Nanobody variants against a Clostridium thioredoxin family protein

Target sequence: MGIGSFYLARVHGNSKENNEIPTTSKVKILLDINKESLAEKIENKESFLVYIGRPSCPDCRKFTPKLEKKLTDTNKQILYYNTEVRASKKQEMRVYLNSLGIKSVPTIMVVSKGNVEKVYDCSVESQSEEIMNTLGGKIK

Starting nanobody, numbered sequentially rather than by an antibody scheme: QLQLVESGGGLVQAGGSLRLSCTASGSTLSMGWFRQGPGKEREFVARIYLSSGDTYYADSVKGRFTISRDNAKNTLYLQMNSLKSEDTAVYYCAAYPRDNTGKEVWGKGTRVTVSS

A model of the two together, with the target as the first chain:
């Protein structure tokens, strides 16, 4: 059962309506979210996917380009929680993420109506492949 | 503008207990406690999310401190038991307003001194 396209924002140009030449500006694929906005979405019983990672993580440096390419090829965006936070916020962040079942990065978390439905450890090849196939597919 | 007023700080002997209070003037997503000890950076103590009631604690206070909320009085509590000299700090109430701007609001703090 695919979940990727239902919970992701689409990236669209509007060139059809205006007859204007589209600009070649880069569209942001990873949409930044902080802990409080993530917590608010969960408290409000929203459904979404979020990529949890950081640039300093070697496994994230391998995974992030693959994720960006997949989303670009399918005209989608994903929420991105960057775990490189100020030192004064690291402890609270770790406590919060552990409570959601997130032990490592890179991770994609699926939230359905405010509940964590699934957590993909994207450093594990089979889990990375599963979520990438889902992101390209249709949600049933 | 959301306002937070702390109370309950004081001098207490090691092994003792103290309860801090923080009254909020408006609706919040979450409320929490932070502390800053002498010569130290401000650090996380505990947080509660108001809709779920979920609570979060720093490892250093787990099992000794309890965060709770009285929704009718719009008041946050921190029950501090088995106090240690390391708990000596100014304790700050903090909250995220419900308006989802993400800007944390802080109280002025209340001092806790744990004598050995």
């Amino acid at each position: 059962m695919g979940i990727g396209s239902f919970y992701l924002a689409r990236v669209h140009g509007n060139s059809k309506e205006n007859n204007e030449i589209p600009t070649t500006s880069k569209v942001k694929i990873l949409l930044d979210i902080n802990k409080e906005s993530l917590a608010e979405k969960i408290e409000n019983k929203e459904s979404f996917l979020v990529y949890i990672g950081r640039p300093s993580c070697p496994d994230c440096r391998k995974f992030t380009p693959k994720l960006e390419k997949k989303l670009t090829d399918t005209n989608k965006q994903i929420l991105y929680y960057n775990t490189e936070v100020r030192a004064s916020k690291k402890q609270e962040m770790r406590v919060y993420l552990n409570s959601l079942g997130i032990k490592s990065v890179p991770t994609i978390m699926v939230v359905s109506k405010g509940n964590v439905e699934k957590v993909y450890d994207c450093s594990v090849e089979s889990q990375s492949e599963e979520i990438m196939n889902t992101l390209g597919g249709k949600i049933k | 503008q959301l306002q937070l007023v702390e109370s309950g700080g004081g001098l207490v002997q090691a092994g003792g207990s103290l309860r801090l209070s923080c009254t909020a003037s408006g609706s919040t997503l979450s409320m929490g406690w932070f502390r800053q000890g002498p010569g130290k950076e401000r650090e996380f103590v505990a947080r509660i999310y108001l809709s779920s009631g979920d609570t979060y604690y720093a490892d250093s206070v787990k099992g000794r401190f309890t965060i709770s909320r009285d929704n009718a009085k719009n008041t946050l509590y921190l029950q501090m038991n088995s106090l240690k000299s390391e708990d000596t700090a100014v304790y700050y109430c903090a909250a995220y307003p419900r308006d989802n701007t993400g800007k944390e609001v802080w109280g002025k703090g209340t001092r806790v001194t744990v004598s050995s």

Every structure and every shift in binding described here comes from computation, not from measurement.

1. In the starting design, the first template, binder E104 forms a salt bridge with target K89. What does the swap E104→T do? Prediction: It is expected to reduce affinity sharply, and the variant cannot be placed on the target with confidence. Threonine is shorter than glutamate and uncharged, so losing the attraction to the lysine is a plausible cause.

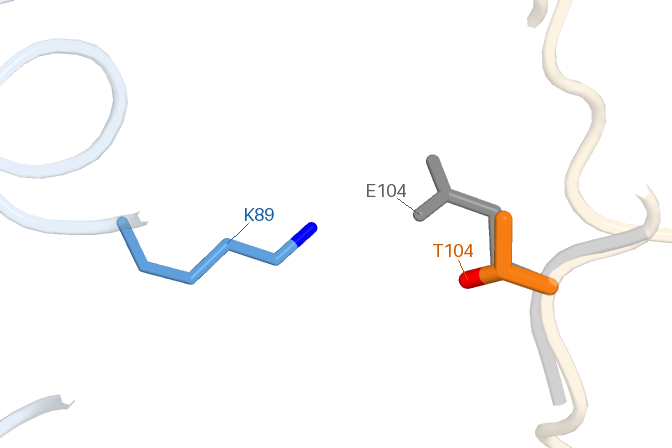
E104→T with target K89, showing the old side chain in gray, the new one in orange and the target's residue in blue. Here and below, any dashes link polar atoms that lie close in one sampled model; the text goes by what most predictions agree on, which may be fewer bonds.

2. Binder S52 hydrogen-bonds to target E43, with one of the bonds involving the backbone. How does S52→T compare with the template? Prediction: This variant is expected to be a weaker binder. Its position on the target is uncertain. Threonine keeps the hydroxyl, but its extra methyl group may crowd the site or turn that hydroxyl away from its partner.

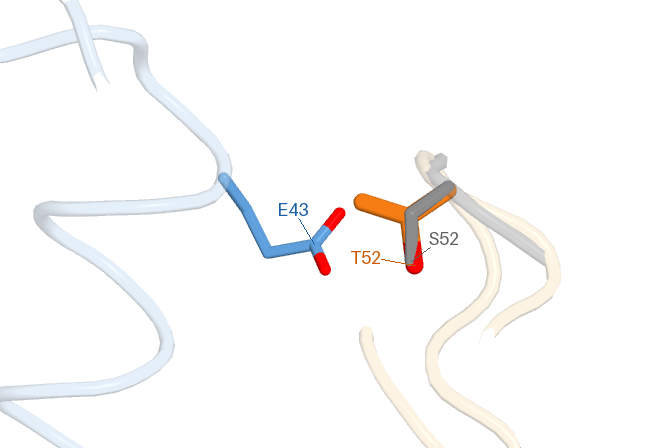
The S52→T swap, shown with target E43.

3. Binder S51 rests against target E43. What follows from S51→D? Prediction: The predicted effect is strongly negative, and no dependable model of the complex emerges. Aspartate would put a negative charge beside the target's glutamate, making repulsion the likely reason.

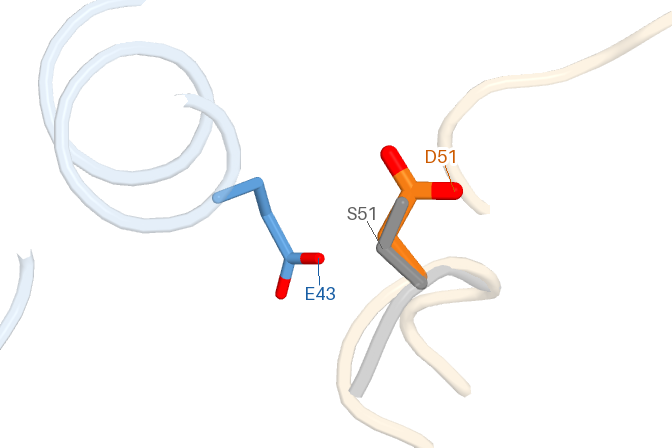
Close-up of S51→D and target E43.

4. Binder R47 lies against target E92 and forms a salt bridge with it, while sitting near the like charges of target K35 and K89. What happens with R47→K? Prediction: Affinity is expected to fall steeply, with no clear binding arrangement. Lysine retains the positive charge, so charge alone seems insufficient. The pairing with target E92 may depend on arginine's longer reach and its flat guanidinium group, which can donate several hydrogen bonds.

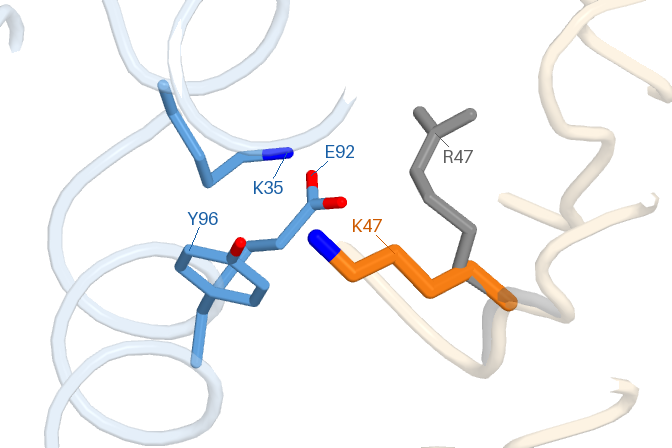
R47→K among target residues K35, E92 and Y96.

5. Binder N100 makes a hydrogen bond to target E40. How does N100→Y fare? Prediction: A much weaker binder is expected. The modelled complex is too uncertain to show what the tyrosine touches. Although tyrosine can also donate a hydrogen bond, its hydroxyl sits at the far end of a bulky ring and probably cannot stand in for the compact amide.

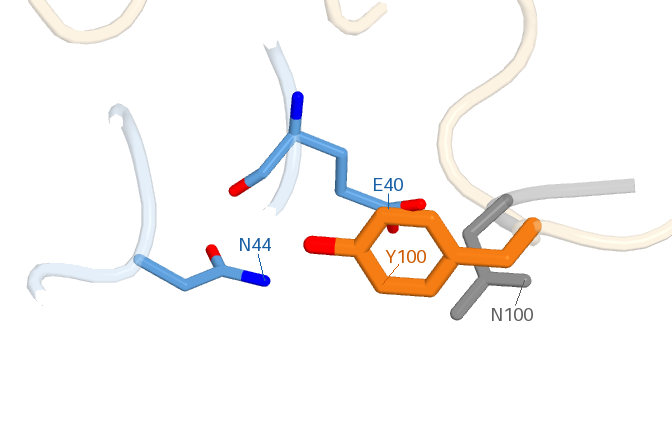
The N100→Y swap with target E40 and N44.

6. Binder L29 leans on target E40 and E43. What is the effect of L29→K? Prediction: The swap is expected to reduce affinity greatly, and the nanobody has no well-defined placement. A lysine near two glutamates looks attractive on charge alone, so the contacts do not readily explain this result. Leucine may matter for its nonpolar fit or for shaping its own loop.

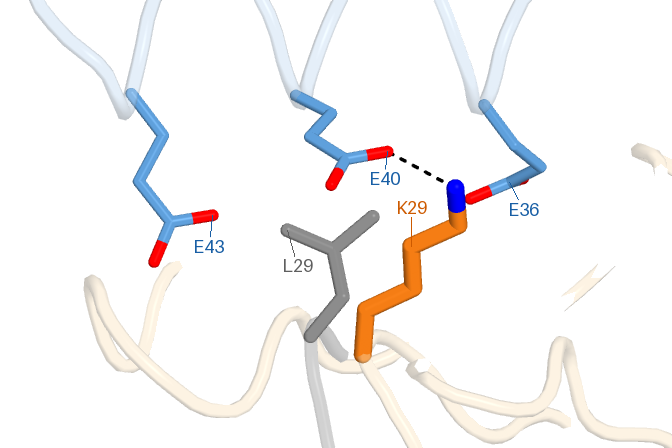
L29→K alongside target E36, E40 and E43.

7. Binder Y49 hydrogen-bonds to target K35 and lies against target A39 and E43. What does Y49→F do to binding? Prediction: The predicted effect is large and negative, leaving the geometry of the complex unresolved. Phenylalanine keeps the ring and lacks only the hydroxyl, which suggests that this group and its bond to target K35 are important.

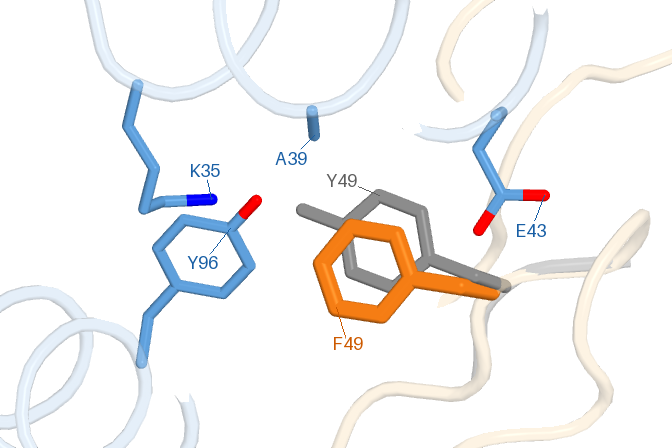
Y49→F with target K35, A39, E43 and Y96.

8. The template still has Y49, bonded to target K35 and touching target A39 and E43. What about Y49→H? Prediction: This variant is also expected to be a far weaker binder, and no trustworthy contacts can be assigned to it. Histidine is aromatic and can form hydrogen bonds, but it is shorter than tyrosine and may fail to reach the target lysine or cover the same surface.

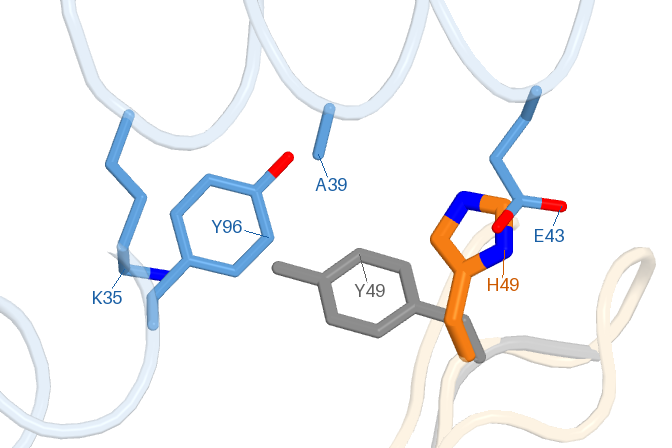
Close-up of Y49→H and target K35, A39, E43 and Y96.

9. Binder L29 contacts target E40 and E43. How does the design respond to L29→Y? Prediction: Affinity is expected to drop substantially, with no convincing fit to the target. Since both a flexible charged residue and a large aromatic one fare poorly here, the position may need something close to leucine in size and nonpolar character.

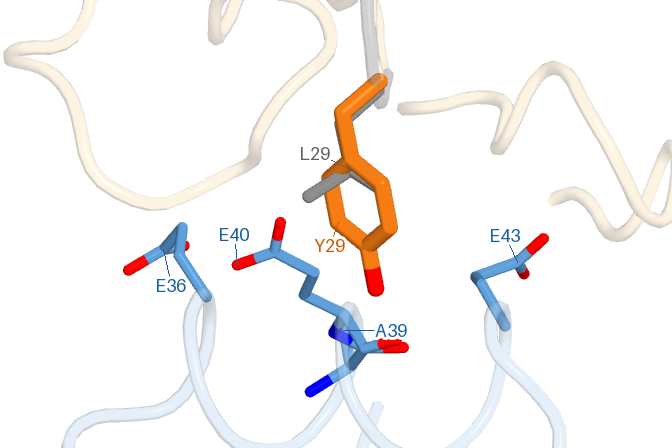
L29→Y among target E36, A39, E40 and E43.

10. Binder S51 sits against target E43. What comes of S51→K? Prediction: The swap is expected to enhance affinity. K51 keeps the contact with target E43 and adds a hydrogen bond to target N44. Its length probably brings the new partner within reach, and a positive charge should suit the neighboring glutamate, in keeping with the opposite result for aspartate. This variant becomes the template.

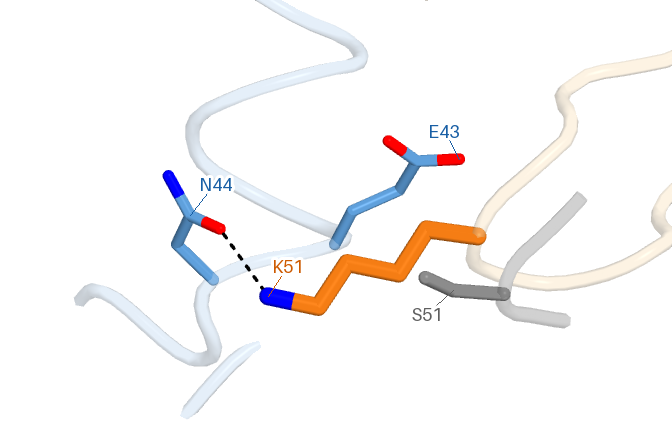
The S51→K swap with target E43 and N44.

11. Binder D54 has no consistent contact with the target. What does D54→N do in the template carrying K51? Prediction: The predicted effect is positive. N54 only grazes target E43. Elsewhere, binder R47 is no longer close to the like charge of target K89, and binder S52 loses its packing against target E43. So faint a new contact explains little, and the benefit may instead come from removing a negative charge near an acidic patch. The swap joins K51 in the template.

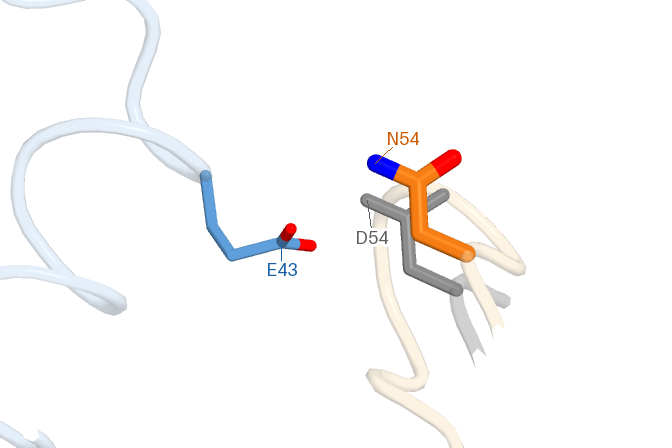
D54→N, shown with target E43.

12. Binder S52 retains its hydrogen bonds to target E43 in this template. How does S52→Y turn out? Prediction: It is expected to reduce affinity severely, and where the variant would sit is unclear. The ring probably cannot fit where serine approaches the target so closely. Together with the threonine result, this points to a site with little spare room.

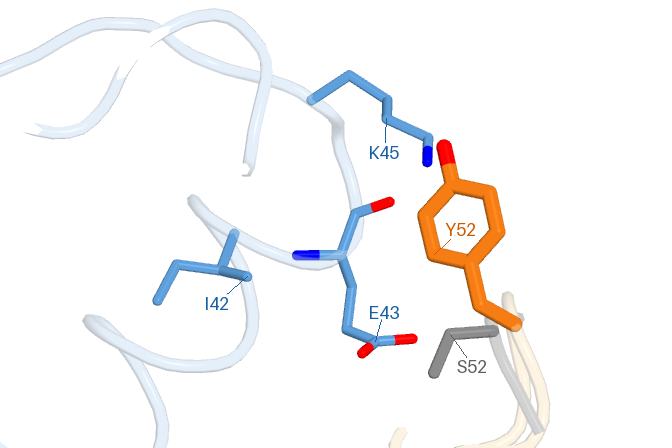
S52→Y alongside target I42, E43 and K45.

13. Binder Y49 still bonds to target K35 and rests on target A39 and E43. What does Y49→F do now that K51 and N54 are present? Prediction: Once again, a much weaker binder is expected. The nanobody shifts on the target, and F49 contacts target I42 in place of the tyrosine's partners, while binder Y56 loses touch with target S99. The hydroxyl appears to help hold the nanobody in register, a role the two retained swaps do not seem to replace.

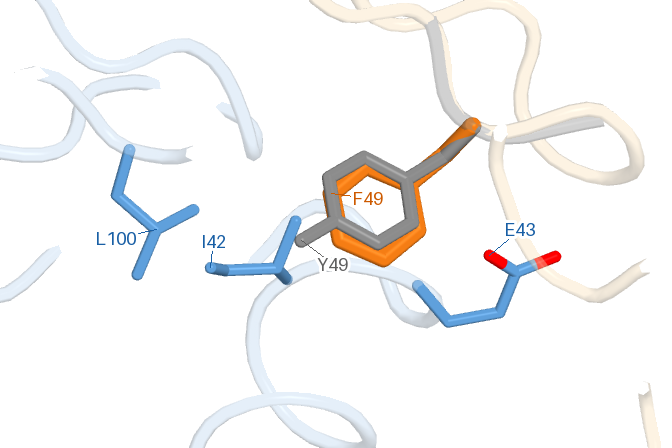
Y49→F with target I42, E43 and L100.

14. Binder R47 presses against target E92 in a salt bridge and remains near the positive charge of target K35. What results from R47→E? Prediction: The predicted effect is heavily negative, with no reliable bound arrangement. Glutamate might suit the target lysine, but it would turn the attraction to target E92 into repulsion. Given that R47→K also fares badly, both the charge and the shape of arginine seem to count.

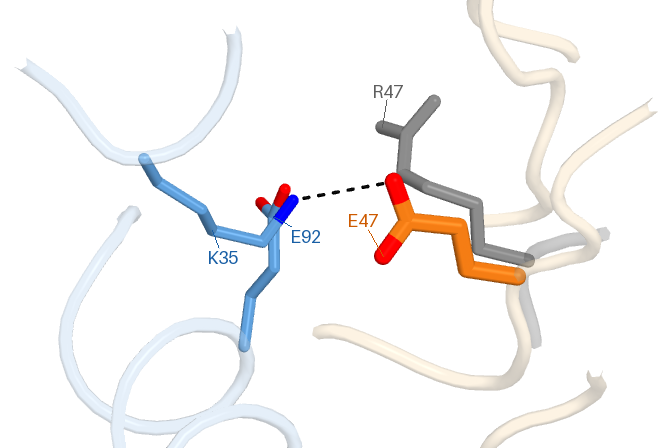
The R47→E swap with target K35 and E92.

15. Binder N54 makes only a glancing contact with target E43. How does N54→Y compare with the template? Prediction: This variant is expected to be a stronger binder. Y54 hydrogen-bonds to both the backbone and the side chain of target S99 and rests against target L100. Binder K51 also gains a backbone hydrogen bond with target E43, and binder Y56 now touches and hydrogen-bonds to target E92. Like asparagine, tyrosine avoids the original negative charge, and its greater length probably lets it engage another part of the surface. The swap is kept.

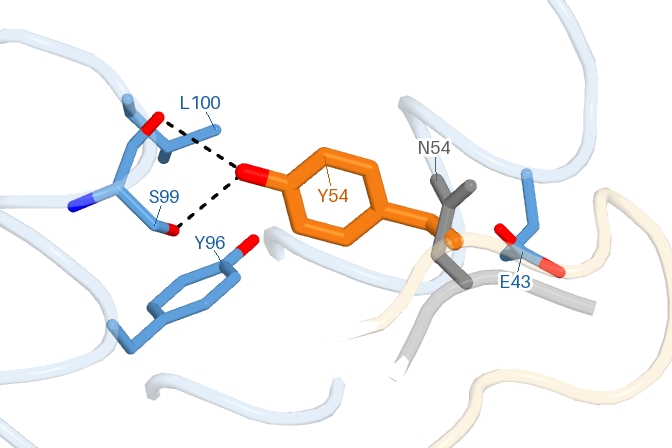
N54→Y among target E43, Y96, S99 and L100.

The best design overall carries S51→K + D54→Y and is expected to be a far stronger binder than the starting nanobody. Its interface is modelled with confidence.

Final sequence: QLQLVESGGGLVQAGGSLRLSCTASGSTLSMGWFRQGPGKEREFVARIYLKSGYTYYADSVKGRFTISRDNAKNTLYLQMNSLKSEDTAVYYCAAYPRDNTGKEVWGKGTRVTVSS

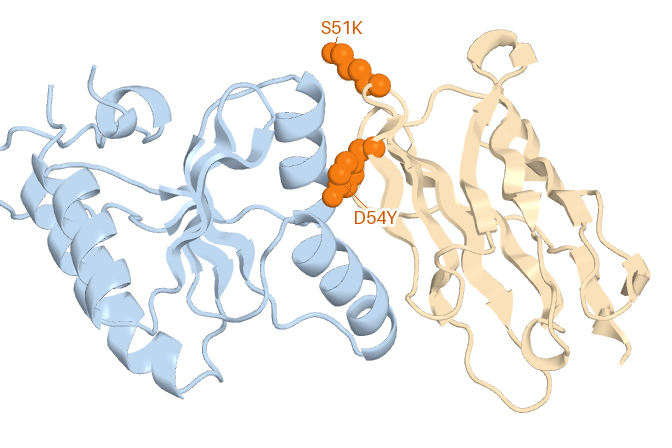
The whole final complex, with the target in pale blue, the binder in pale orange and the changed side chains, K51 and Y54, as orange spheres.

What does this target want from a binder? The predictions favor one that spans two helical patches, from target K35 to N44 and from target K89 to L100. On the first, largely acidic patch, they favor tyrosine at binder position 49, whose hydroxyl bonds to target K35 and E36 in the final model. Around it they prefer a long, positive lysine at 51 for target E43 and N44, a small serine at 52 for target E43, and leucine at 29 and asparagine at 100 for target E40.

On the second patch, they favor arginine at binder position 47, paired with target E92, and tyrosine at 54, reaching target S99 and L100. Binder F44, Y56 and Y96 also contribute contacts, though no variant tests them. Glutamate is preferred to threonine at binder position 104 in the starting design, but its role is less clear in the final model, where it lies near the like charge of target E92 and lacks the salt bridge to target K89.

The predictions argue against negative charge at binder positions 47, 51 and 54, extra bulk at 29, 52 and 100, and loss of the hydroxyl at 49. Even conservative swaps such as R47→K, Y49→F and S52→T are expected to reduce affinity, which suggests that these polar contacts depend on exact geometry as well as chemical type.